# An Antibody Fv at the Sheet and Helix of a SPOR Domain

The site on this SPOR domain-containing protein from Roseobacteraceae posed a problem of mixed chemistry. Aromatic and aliphatic side chains, costly to leave in water, lay beside a helix bearing arginines and glutamines, costly to bury without polar partners. All structures and binding outcomes described here came from computation, not measurement.

Target sequence: MTPQKRIPLSLLGAATGLILASLATGAQAACYVEFKAKKDNPLQLFHEVVRIEGPCTQANARAQLQQRLARQGITLLKVMSVRDE

Starting antibody: VH: QVQLVQSGGEVKKPGASVKVSCKASGYTSNDLAMSWVRQAPGQGLEWMGWIWSLASLTKYAQKVQGRVSMTIDTHTSTANMELRSLRSDDTAVYYCAKDSYSFSSPPDDSAMDVWGQGTTVTVSS VL: DVVMTQSPLSLPVTLGQPASISCRSSQSLVDSNGNTYLSWFQQRPGQSPRRLIYKVSNRDSGVPDRFSGSGSGTDFTLKISRVEAEDVGVYYCMQDLKNPYTFGGGTKVEIK

Structure prediction before any mutation:
Amino acid sequence: MTPQKRIPLSLLGAATGLILASLATGAQAACYVEFKAKKDNPLQLFHEVVRIEGPCTQANARAQLQQRLARQGITLLKVMSVRDE
Amino acid sequence: QVQLVQSGGEVKKPGASVKVSCKASGYTSNDLAMSWVRQAPGQGLEWMGWIWSLASLTKYAQKVQGRVSMTIDTHTSTANMELRSLRSDDTAVYYCAKDSYSFSSPPDDSAMDVWGQGTTVTVSS
Amino acid sequence: DVVMTQSPLSLPVTLGQPASISCRSSQSLVDSNGNTYLSWFQQRPGQSPRRLIYKVSNRDSGVPDRFSGSGSGTDFTLKISRVEAEDVGVYYCMQDLKNPYTFGGGTKVEIK
């Protein structure tokens, strides 16, 4: 039961390969955000890269990620970088 | 335009397992969240669970807790739902339905904006 | 679990006339930021469900403007200003604020 729910491929940096595949499909510039976040009870730590919409800025990244993560009880700790690719 | 394409229908005996796949065609992000919803013949919609690839997070309805596993392969943008120890009352059409990630005005961060075509699972002895 | 109660269960309407479907939740659907997570779905005969409206009143792309949603807190309404033949089907409300996500029991709209 629980072990299958805890195979977090995303924690091993698999996101990097997926981001490259995403770039192959579009002609549009894309904004990629690297971030750290946590969820309590039990404590889980996340370090992920995700594509966001709109302006590729720290402010927009923080706003979008905070909203998306908070729906699931996840606290954004830091936006590490934003890359307009 | 994202389309969710599900695997074909299946007939199973009680006690068996079924795996239904759902490919998000035209979708290439590591950020995919998917609900699984079933509909017994002549009945309403019943949410079975949800998986979010970005946080490796799952939620399962209590009725199926312990019998269901959900995964997403982000390389192929394919979600899978496995339901074990099938009973006759698991006979239903099973749908996948993805969350929106739109931050247009107003933002769409609501569930189930795109649905698969459905997969009929029949459990009979 | 949040119980979603729809009325009526069956709604025969005359073509071209308005229709109104009620949905009530057993708990508030408003989050700490003031967002209300109530959606409406249409299921035409033999088809998959289609989302019409999210967050109470926001129509999805391609949904005709004769569909409108309203309400607050625990009481919500889907209105069709002038029913057309293609509107036949079962309509569901749904909340996605709290685990588990829950649907109303459905309202079957038919042309009489």

Residues are numbered sequentially along each chain. H: marks the antibody's heavy chain and L: its light chain, while target residues have no prefix. Each mutant was built on, and compared with, the best design so far, called the working design.

## CDR-H2 and the strands

The first mutant combined H:L54K, H:F103Y and H:D109T. The leucine had rested on F35, E48 and V50, the phenylalanine had contacted E53, Q64 and Q67, and the aspartate had hydrogen-bonded to Q67 and R71. Computed binding went down, and no reliable pose emerged. Placing a charge against F35 and V50 may have been costly, although the mutations could not be judged separately.

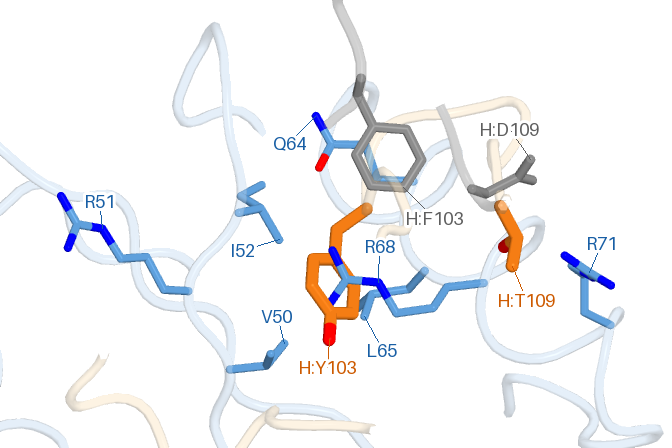
H:F103Y and H:D109T near Q64, R68 and R71, with old side chains gray, new ones orange and target residues blue. These views use one predicted model apiece and draw its polar contacts as dashes; the description keeps to bonds found in a majority of the models.

H:N30Q and H:A55D altered an asparagine bonded to the V49 backbone and an alanine lying against F46. The pair was predicted to be strongly deleterious, and the complex could not be modelled with confidence. A longer amide might have missed the backbone, and a carboxylate would be poorly solvated beside an aromatic ring.

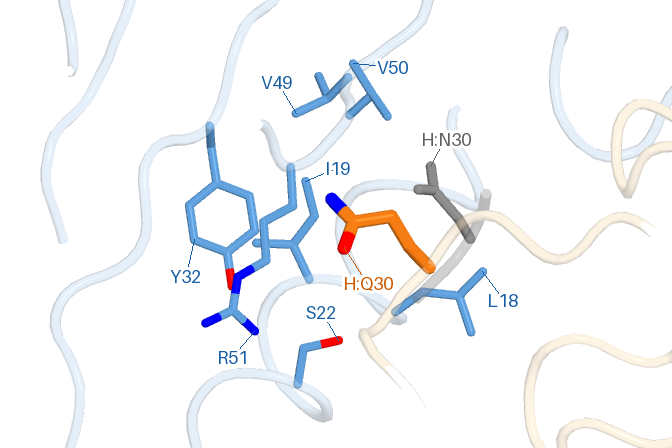
H:N30Q near V49, V50 and R51.

H:A55L changed the same alanine beside F46, together with H:S100G at a serine lacking steady contact. Predicted affinity increased greatly, and this became the working design. In a shifted pose, H:L55 reached F35, F46 and I74, H:L57 met F46, and H:G100 grazed R68. Fuller burial of the nonpolar patch was the likely benefit, though the glycine may have contributed.

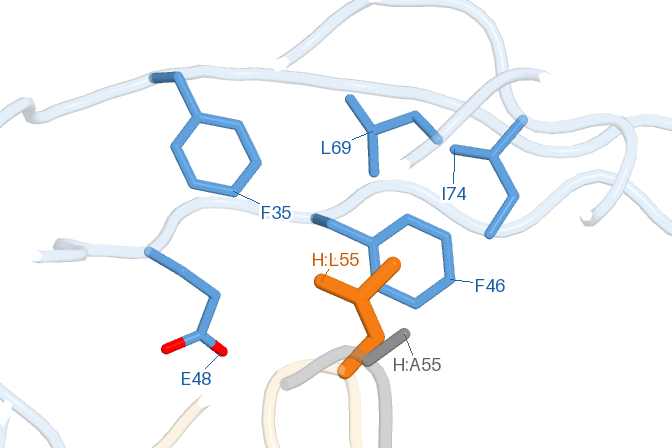
H:A55L among F35, F46 and I74.

Next came H:S53L and H:F103D, where the serine had brushed K5 and the phenylalanine had leaned on Q64. The mutant scored far below the working design. The leucine found no lasting partner, and the aspartate only skimmed E53, G54 and Q64. The pose moved, adding light-chain hydrogen bonds to Q67 but separating H:L55 from I74. Exchanging a ring for an acid near E53 was probably unfavorable.

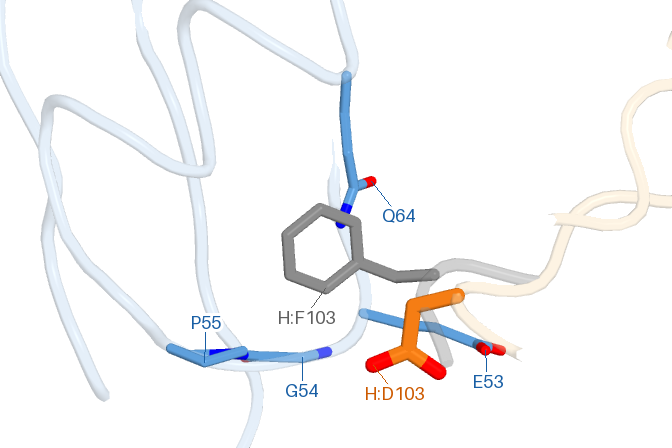
H:F103D near E53, G54 and Q64.

H:L55Y, H:F103Y and H:S110E replaced residues touching the F35/F46/I74 patch, Q64 and, faintly, R71, respectively. Computed binding fell steeply, with no dependable pose to inspect. Tyrosine was perhaps too bulky or polar for the patch.

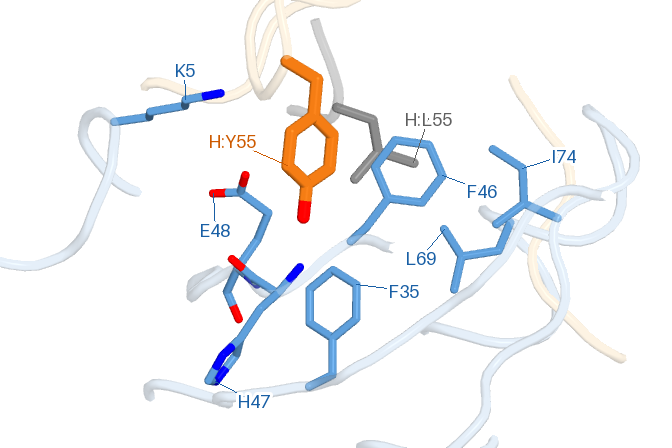
H:L55Y near F35, F46 and I74.

H:L55F revisited that leucine, accompanied by H:G26S and H:S29D at positions without steady contacts. Predicted affinity decreased. The phenylalanine kept the leucine's partners and added L69, while H:D29 grazed R51. However, the pose shifted, and H:L54 lost F35 and H:L57 lost F46, suggesting that the ring gained contact at its neighbors' expense.

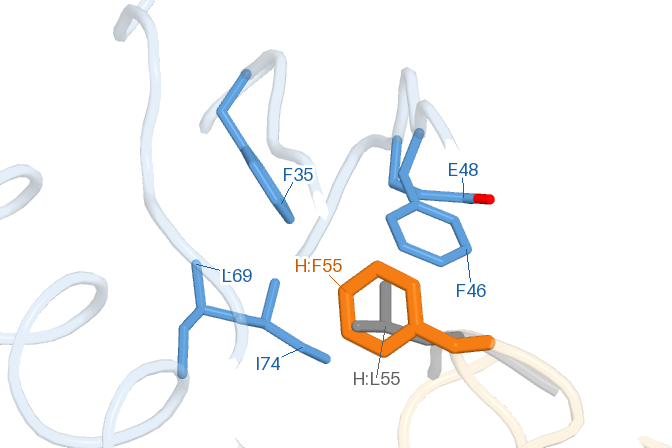
H:L55F beside F35, F46, L69 and I74.

H:A33G and H:L57G removed a methyl group that skimmed R68 and a side chain that covered F46. The result scored well below the working design. H:G33 still skimmed R68, but H:G57 held no contact, and H:L54 left F35 as the pose changed. New interactions with R51 and Q67 apparently could not repay the lost nonpolar packing.

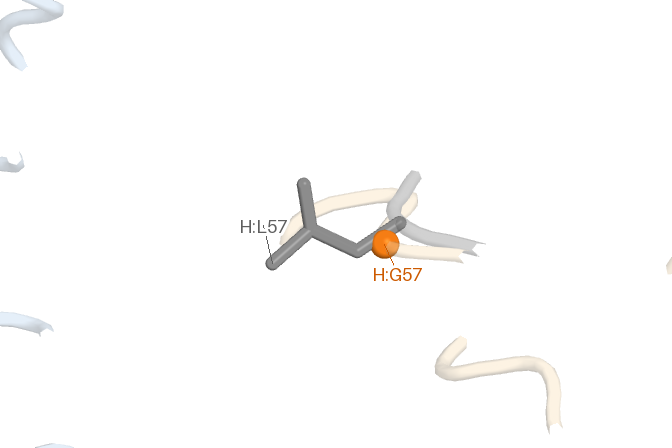
H:L57G, with no target residue near enough to be drawn.

## F35, V50 and the light-chain contact with R71

H:L54M changed the leucine on F35 and V50, while L:D96R reversed the charge of a salt-bridge partner of R71. Together they were predicted to be highly deleterious, and the binding mode was uncertain. Repulsion between arginines seemed the simplest explanation, leaving methionine's own effect unknown.

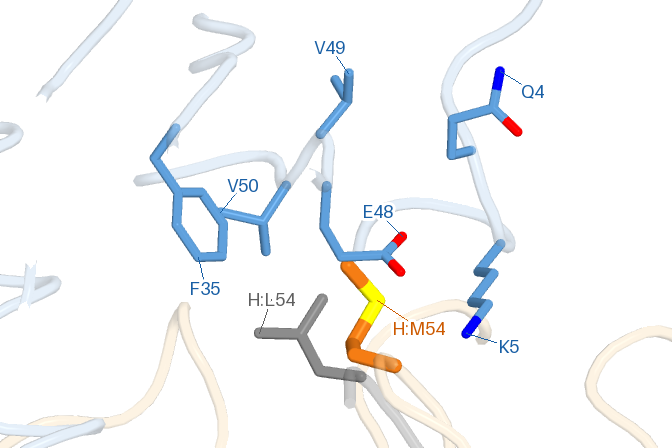
H:L54M near F35, E48 and V50.

Another mutant carried H:Y27S, H:L54I and L:Y37R. H:Y27 had no stable partner, H:L54 lay on F35 and V50, and L:Y37 lay against R71. Computed binding dropped sharply. In the rearranged complex, H:S27 remained free, isoleucine retained only V50, H:L57 traded F46 for Q72, and L:R37 put positive charge beside R71. Both repulsion and poorer aromatic coverage plausibly mattered.

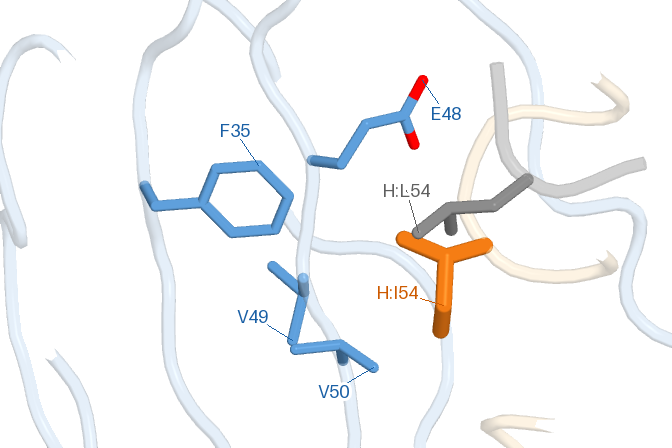
H:L54I beside F35 and V50.

## CDR-H3 and the helix

H:Y101F and H:P107G changed CDR-H3 residues that had packed against R68 and Q67, respectively. Predicted affinity increased, and both were carried forward. The pose shifted: H:F101 met Q72, H:G107 brushed R68, and H:F103 now lay among V50, L65, R68 and L69. H:G100 and H:S102 gained backbone hydrogen bonds with R68, which lost its salt bridge to H:D31 and its packing with H:W52. H:L57 added K39, while H:L55 released I74. Removing proline's constraint may have let the loop settle around R68, but neither mutation was tested alone.

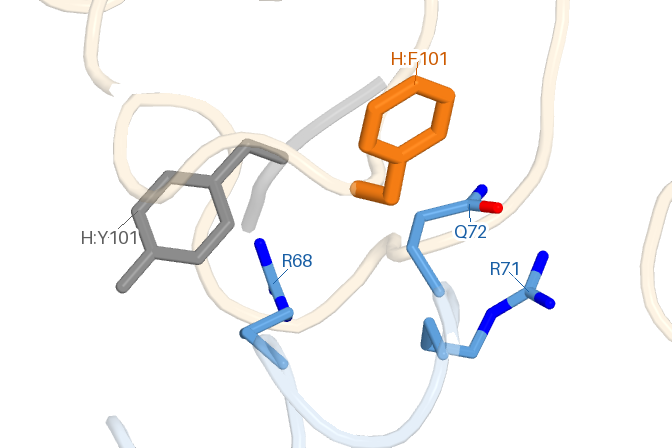
H:Y101F near R68, R71 and Q72.

H:F103I then altered the residue among V50, L65, R68 and L69. With it came H:T28R, at a position without steady contact, and L:N99T, replacing a hydrogen-bond partner of Q72. The combination was predicted to be beneficial and became the working design. Isoleucine kept the ring's partners, and neither H:R28 nor L:T99 engaged the target. H:P106 left E53, but H:S104 bonded to the R51 backbone and the H:G107 backbone to R68. A more compact hydrophobe possibly seated the loop better.

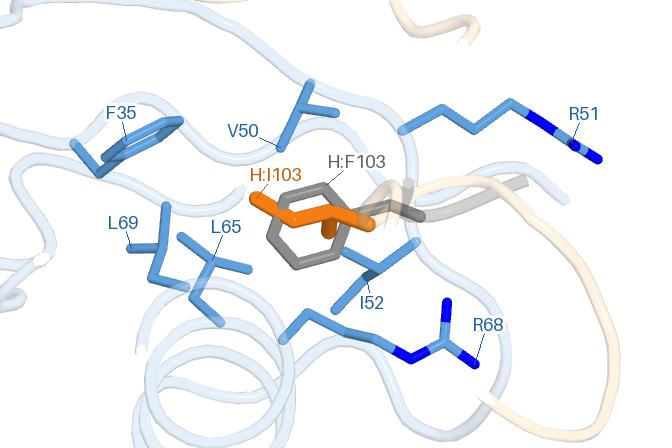
H:F103I among V50, L65, R68 and L69.

H:L55T and H:D109I replaced the leucine on F46 and an aspartate that now bonded to Q67, lay against R68 and formed a salt bridge with R71. This mutant scored far lower than the working design. Threonine still touched F46, and isoleucine packed against both arginines but lost the polar bonds. Although the L:L97 backbone gained a bond to R71, the L:D96 salt bridge and the bond from L:Y101 to Q72 disappeared. Leaving R71 without its carboxylates was the probable cost.

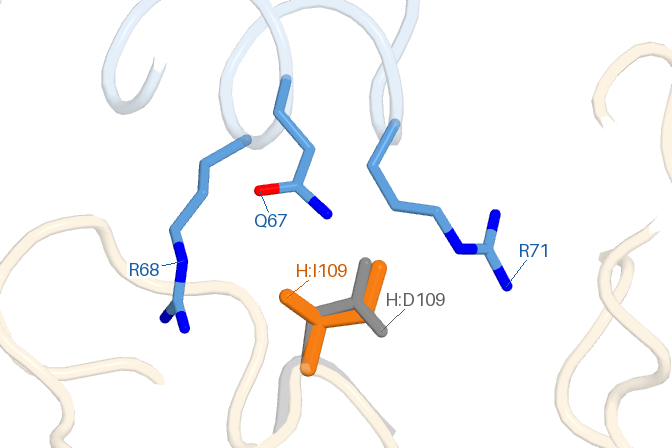
H:D109I beside Q67, R68 and R71.

H:D109Y changed that aspartate again, joined by H:L57P at the contact with K39 and F46, and L:Y37H at a tyrosine hydrogen-bonded to R71. Predicted affinity decreased greatly, and no trustworthy pose resulted. Disturbing both sides of the interface at once could account for this.

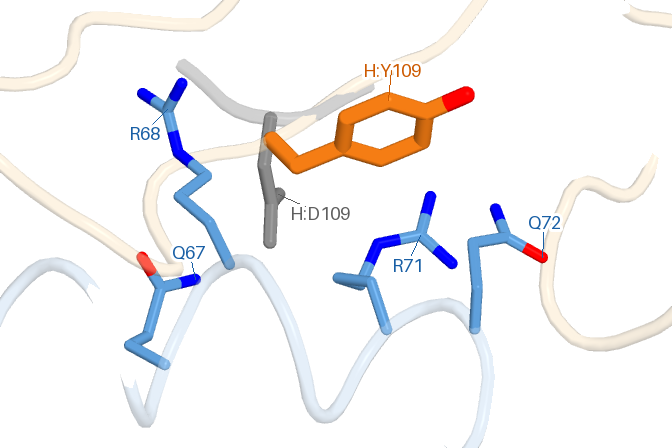
H:D109Y near Q67, R68 and R71.

H:G100D and H:S105D replaced residues whose backbones bonded to R68, while H:F101H replaced the ring on R71 and Q72. Computed binding went down substantially. H:D100 kept its backbone bond and formed a salt bridge with R71, and H:D109 gained one with R68. Yet histidine retained only Q72, H:D105 scarcely reached R68, and contacts from H:G107 to R68, H:D109 to Q67 and H:W50 to Q72 were lost. Extra charge pairs seemingly did not offset desolvation and a disrupted loop.

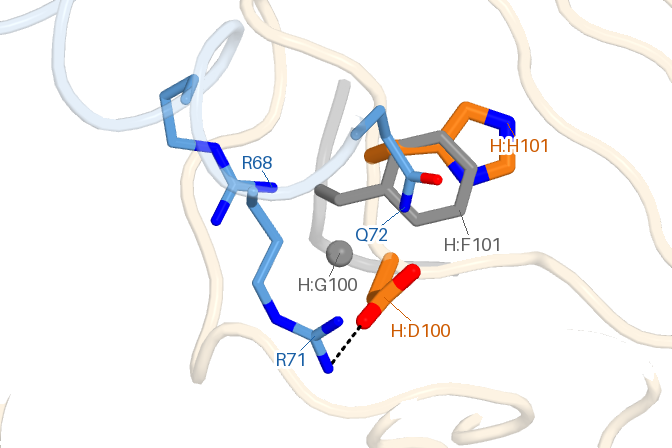
H:F101H and H:G100D near R68, R71 and Q72.

H:L57S and H:I103A shortened the side chains covering K39 and F46 on one side and V50, L65, R68 and L69 on the other. They were predicted to be severely deleterious, and the antibody could not be placed reliably. Both nonpolar patches were presumably left underfilled.

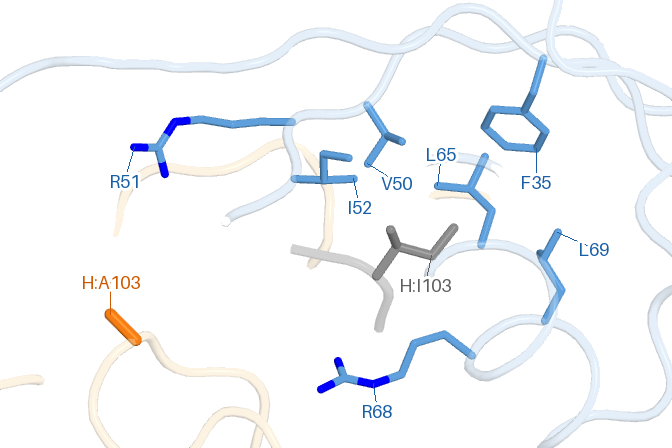
H:I103A near V50, L65, R68 and L69.

## The whole interface

The best design carried H:T28R, H:A55L, H:S100G, H:Y101F, H:F103I, H:P107G and L:N99T. Its predicted affinity was far above that of the start, and its interface was modelled with confidence.

Final sequence: VH: QVQLVQSGGEVKKPGASVKVSCKASGYRSNDLAMSWVRQAPGQGLEWMGWIWSLLSLTKYAQKVQGRVSMTIDTHTSTANMELRSLRSDDTAVYYCAKDGFSISSPGDDSAMDVWGQGTTVTVSS VL: DVVMTQSPLSLPVTLGQPASISCRSSQSLVDSNGNTYLSWFQQRPGQSPRRLIYKVSNRDSGVPDRFSGSGSGTDFTLKISRVEAEDVGVYYCMQDLKTPYTFGGGTKVEIK

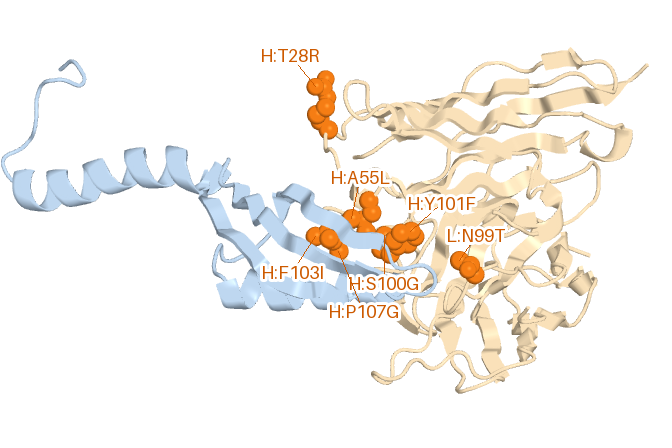
The final complex, with the target pale blue, the antibody pale orange and mutated side chains as orange spheres.

Because mutations came in groups, individual preferences remained inferences. The predictions favored leucines at H:54, H:55 and H:57 over F35, F46 and V50, and a compact hydrophobe at H:103 against V50, L65 and L69. H:W50 and H:W52 supplied aromatic packing around Q72, and H:N30 and H:S104 bonded to the strand backbone.

On the helix, the predictions favored backbone hydrogen bonds from a glycine- and serine-rich CDR-H3 to R68. R71 was best served by the carboxylates of H:D109 and L:D96, with the rings of L:Y37 and H:F101 alongside. They argued against positive charge beside R71, further acids in CDR-H3, aromatic rings at H:55, and small or polar replacements for the side chains covering the nonpolar patches.